Sequence changes at the interface of a minibinder and a hydrolase from Bacilli

The target was a hydrolase from Bacilli, or possibly one domain of it, with the sequence: MDYINIPGSTNEFYVLFHGTGGNEYSLLSVIGDIDPNASIISFLGDVESGSDRRFFAPLKNGKLQHDDFNEKVNQFLRLWDSIKPTDSKVTFVGYSNGANFLLGLLEKRQDIADKIVLLHPSNLGYTFESVSKSTIFITSGATDSLSLPSESLQLSKQLGNHFPATKLVLLDSGHEVSNEEVAKIAVFLRE

The starting design was a minibinder of 64 residues: MTEEERRVVNGDLEAYAALRLDRRELFRIVGARSKTGSFDEMLAALDEWKREFRRRYPDVEIPF

The site centred on a helical stretch of the target running from Y25 to D33, together with the strand residues I4, I6 and I40 and neighbouring loops. It combined hydrophobic surface with the acidic side chains of target E24 and D33, and the binder met it mainly with the first two of its three helices. All structures and changes in binding were computed by prediction, and none was measured in the laboratory. Each round mutated the best design so far, termed the baseline.

Round 1 introduced E3K in helix 1, where the glutamate had no steady contact with the target. The complex was predicted to form more readily, and E3K entered the baseline. K3 only grazed target D2, so the benefit may have come from a better match of charge near an acidic residue.

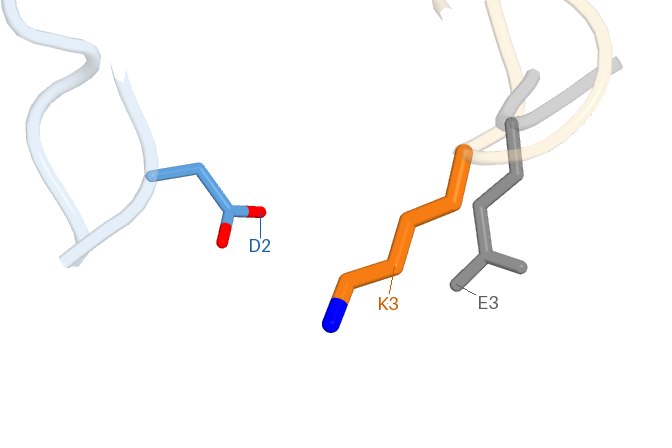
Binder mutation E3K near target D2, with the old side chain in gray, the new one in orange and the target in blue. These views use one predicted model apiece and draw its polar contacts as dashes; the description keeps to bonds found in a majority of the models.

Round 2 combined R6I, L13W and F27S. R6 had formed a salt bridge with target E24, L13 had rested on target I6 and Y25, and F27 had covered target I6, L28, G32 and I40. Predicted binding fell far below the baseline, which was kept. The variant could not be placed reliably. Losing the salt bridge, crowding position 13 or removing the aromatic ring could each have been responsible.

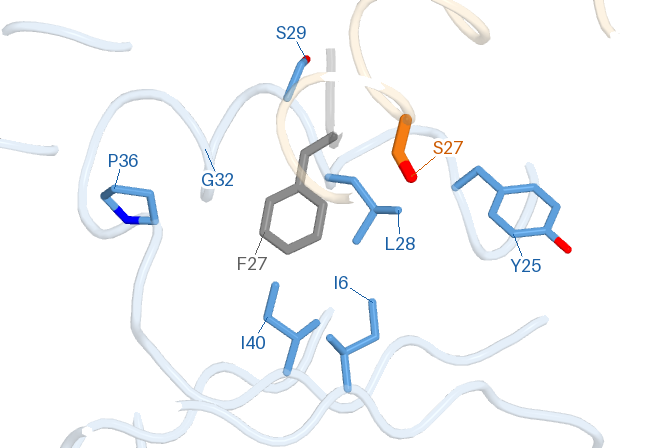
F27S, overlaid on the baseline pose, with target I6, L28, G32 and I40.

Round 3 tested N10I, at a helix 1 asparagine that lay against target I4 and Y25 and hydrogen-bonded to the latter. Modelling suggested that the binder lost much of its affinity, and the mutation was dropped. No dependable pose emerged. An isoleucine side chain cannot hydrogen-bond, and its branched shape may also have fitted poorly.

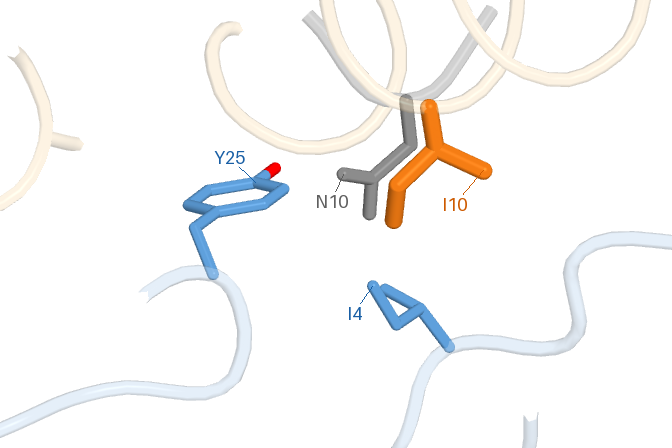
N10I beside target I4 and Y25.

Round 4 made R6D, replacing the arginine that paired with target E24, leaned on target L44 and lay near target R53. The complex was expected to form far less readily, so R6 stayed. Although the pose was uncertain, the likely cause was the exchange of a salt bridge for repulsion from target E24.

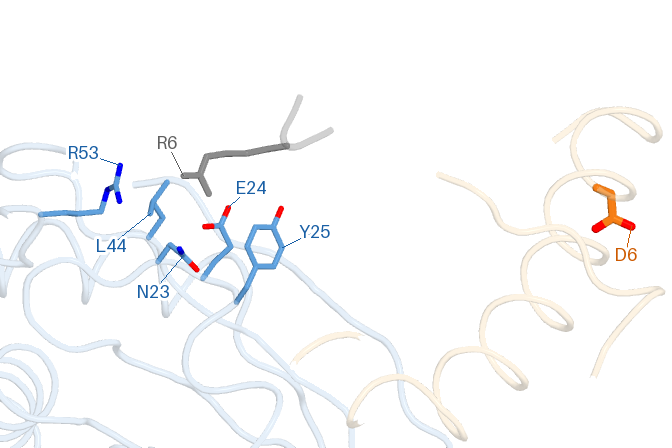
R6D, overlaid on the baseline pose, with target E24, L44 and R53.

Round 5 paired G31Y and S34M in helix 2. G31 had just reached target Y25, while S34 had contacted that ring and hydrogen-bonded to target N23. Computed binding dropped sharply, and neither was retained. Y31 met target S26, and M34 kept the ring contact and a backbone hydrogen bond but lost the serine's other bond. Binder L13 shifted from target I6 to I4, suggesting that the added bulk displaced the binder.

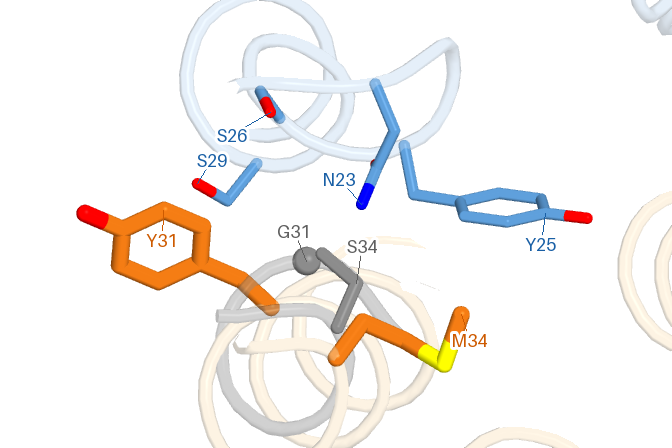
S34M and G31Y with target N23, Y25, S26 and S29.

Round 6 brought together I29A and G31A in helix 2 and L43M in helix 3. Of the original residues, only G31 had even a marginal contact, with target Y25. The models indicated a large loss of affinity, leaving the baseline unchanged. No reliable pose was found, and the contacts did not explain the result. I29 and L43 may have supported the binder's own fold.

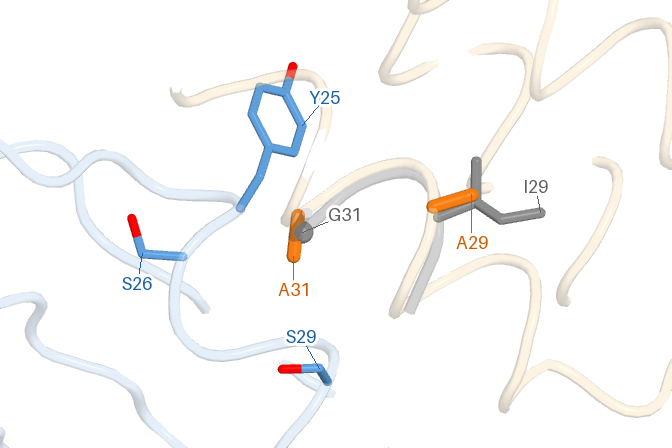
G31A and I29A with target Y25, S26 and S29.

Round 7 comprised K3N, F27K and G31Y. K3 and G31 had brushed target D2 and Y25 respectively, and F27 had occupied the patch around target I6, L28 and I40. The complex was predicted to form much less readily, and the set was discarded. Its geometry was unresolved. A charged lysine on hydrophobic surface was a plausible cause, though not separable from the other mutations.

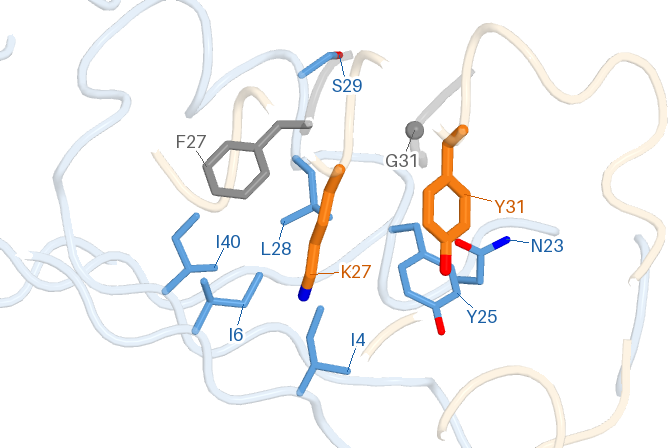
F27K and G31Y, overlaid on the baseline pose, with target I6, Y25, L28 and I40.

Round 8 applied K3V, N10E and R24K. K3 had been near target D2, N10 had bonded to target Y25, and R24 in helix 2 had touched target G32 and paired with target D33. Predicted binding was far weaker, so the baseline stood. V3 made no steady contact, and K24 preserved the salt bridge. E10 placed a negative charge beside target E24, which was probably the main liability.

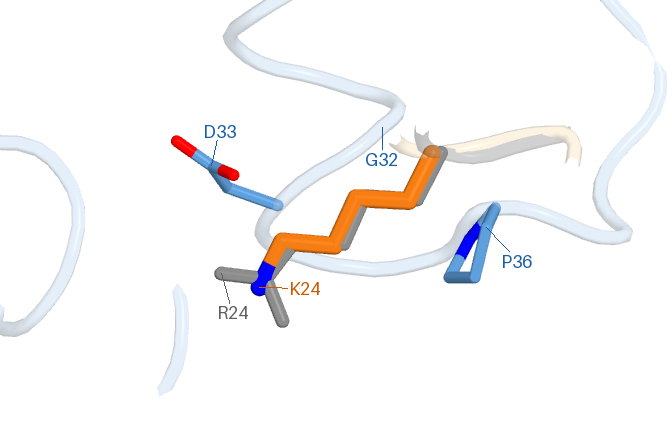
R24K with target G32, D33 and P36.

Round 9 introduced M1V, R20L and R28S. The loop residues M1 and R20 had contacted target Y25 and S9 respectively, and R28 in helix 2 had formed a salt bridge with target D33. Modelling suggested a steep loss of affinity, and the mutations were set aside. V1 and L20 had no steady partners and S28 scarcely reached target S29, although binder E14 now met target P7. The lost contacts, or the reduced positive charge facing an acidic site, may account for the decline.

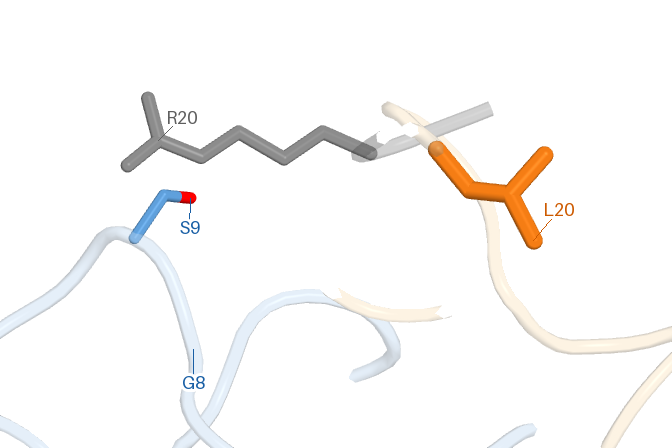
R20L near target G8 and S9.

Round 10 combined N10H and G31A. N10 had engaged target I4 and Y25, whereas G31 had only skimmed that tyrosine. The complex was expected to form more readily, and both mutations joined the baseline. H10 kept the asparagine's contacts and added packing and a hydrogen bond with target E24. A31 settled against target S29, and binder L13 gained target I4. Histidine seemingly extended the polar network while alanine filled a small gap, but neither was tested alone. The result also suggested that G31A had not by itself caused the loss in round 6.

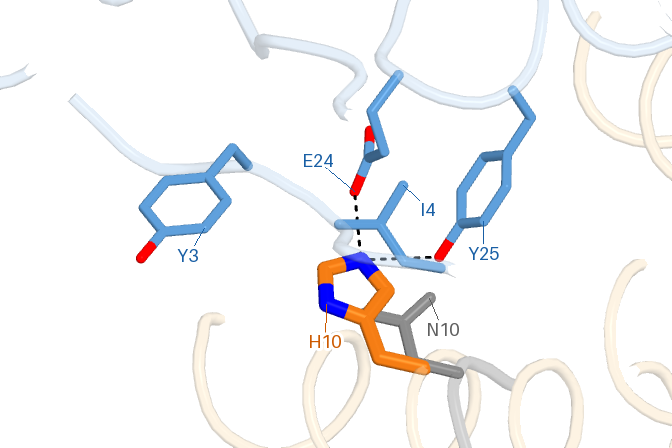
N10H with target I4, E24 and Y25.

Round 11 placed R6Q, H10Y and A17M in helix 1. R6 had paired with target E24, H10 had hydrogen-bonded to target E24 and Y25, and A17 had lightly touched target I6. Computed binding fell far below the baseline, which was retained. The binder had no well-defined placement. Glutamine lacks the charge for a salt bridge, and the larger tyrosine or methionine may not have fitted.

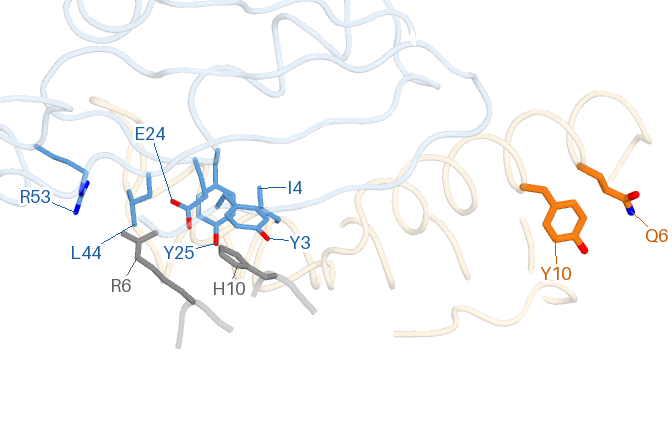
H10Y and R6Q, overlaid on the baseline pose, with target I4, E24, Y25 and L44.

Round 12 made D12R, E14R and R20G. In helix 1, D12 had no steady partner and E14 had grazed target N5, while R20 had lain along the target loop from P7 to S9, bonding to its backbone. The models indicated a gain in affinity, and all three were carried forward. R14 stretched across target N5, I6 and P7, R12 stayed unengaged, and G20 just reached target N37. The new packing and a more positive net charge may have outweighed the lost loop contacts.

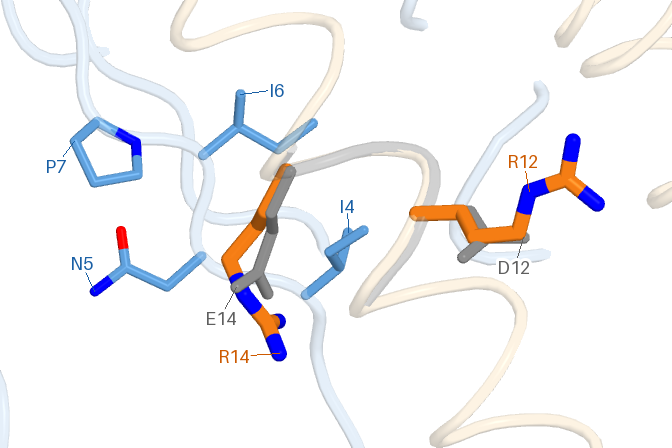
E14R and D12R with target N5, I6 and P7.

Round 13 paired R14N with S34Y. R14 had spanned target N5 to P7, and S34 had contacted target Y25 and made a backbone hydrogen bond with target N23. The complex was predicted to form less readily, and the pair was not kept. N14 bonded to the backbone of target N5 but lost the packing. Y34 kept its backbone bond but left target Y25 for target G22, N23 and S26. Either trade could have been unfavourable.

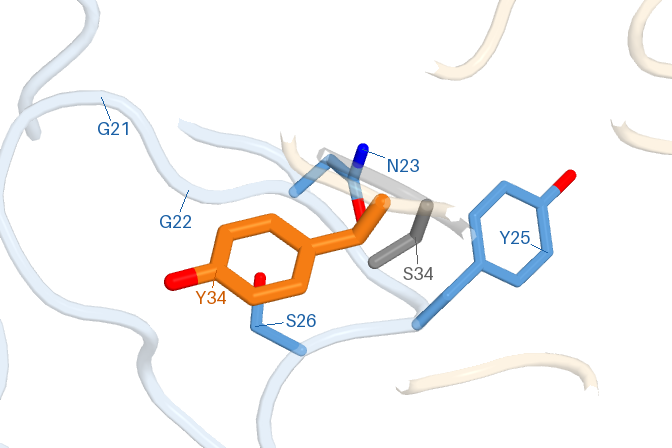
S34Y with target G22, N23, Y25 and S26.

Round 14 tested R24Y and A31L, where R24 had paired with target D33 and A31 had rested on target S29. Predicted binding dropped steeply, and the baseline stood. Y24 lay against target S29 and D33 with no salt bridge, and L31 met target Y25 and S26. Helix 2 gained other contacts, but binder V9 lost target Y25 and binder R14 lost target N5 and I6, as though the larger side chains had tilted helix 1 away.

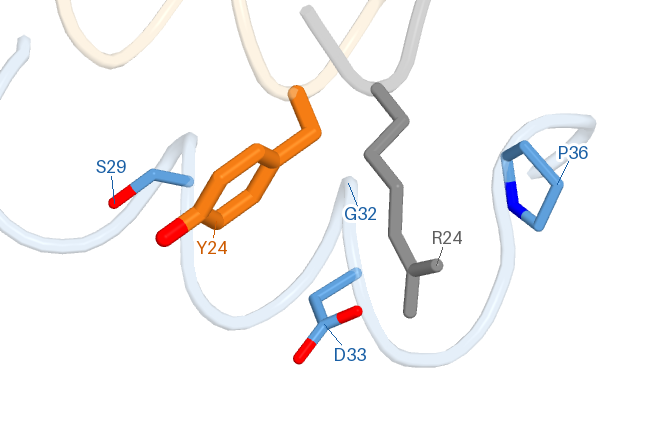
R24Y with target S29, G32 and D33.

Round 15 combined V30A, D40E and R54K. V30 in helix 2 had pressed against target Y25, while D40 and R54 in helix 3 had no steady target contact. Modelling suggested that the binder lost much of its affinity, and the set was rejected. No trustworthy pose was obtained. Reduced hydrophobic cover of target Y25 was the simplest explanation, although effects within helix 3 could not be excluded.

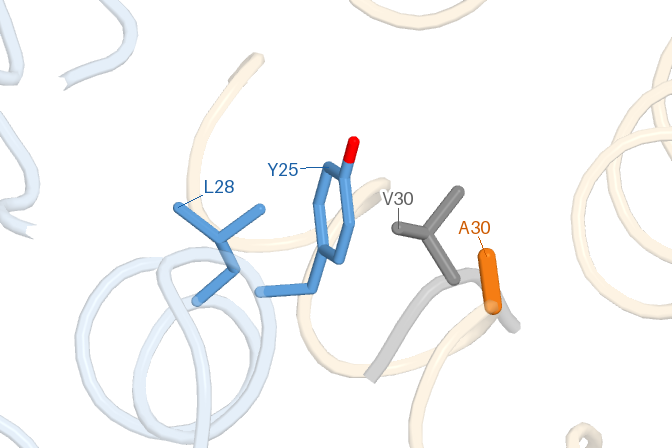
V30A, overlaid on the baseline pose, with target Y25 and L28.

The best design came from round 12, carried E3K, N10H, D12R, E14R, R20G and G31A, and was predicted to bind far better than the starting design. Its sequence was: MTKEERRVVHGRLRAYAALGLDRRELFRIVAARSKTGSFDEMLAALDEWKREFRRRYPDVEIPF

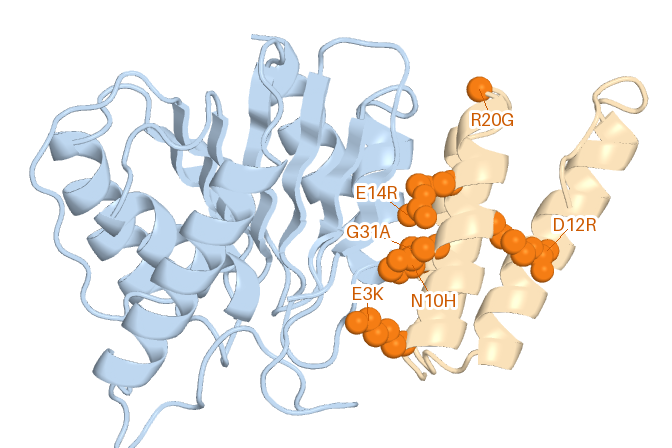
The final complex, with the target in pale blue, the binder in pale orange and side chains that differ from the start as orange spheres.

Overall, the predictions favoured a binder that surrounded target Y25 with hydrophobic side chains, here V9, L13, V30 and M42, and laid the aromatic F27 on target I6, L28 and I40. They favoured positive residues at binder positions 6 and 24, opposite target E24 and D33, and a long arginine at position 14 along target N5 to P7. Binder R23, never mutated, bonded to the target backbone. Position 10 was best served by a neutral hydrogen-bonding residue of moderate size, with histidine reaching both target E24 and Y25, and positions 31 and 34 by small side chains. The clearest things to avoid were aspartate at binder position 6 and isoleucine at 10, each tested alone. Combined mutations argued more tentatively against glutamate or tyrosine at 10, polar residues at 27, a smaller residue at 30, loss of R28, and bulk at 31 or 34.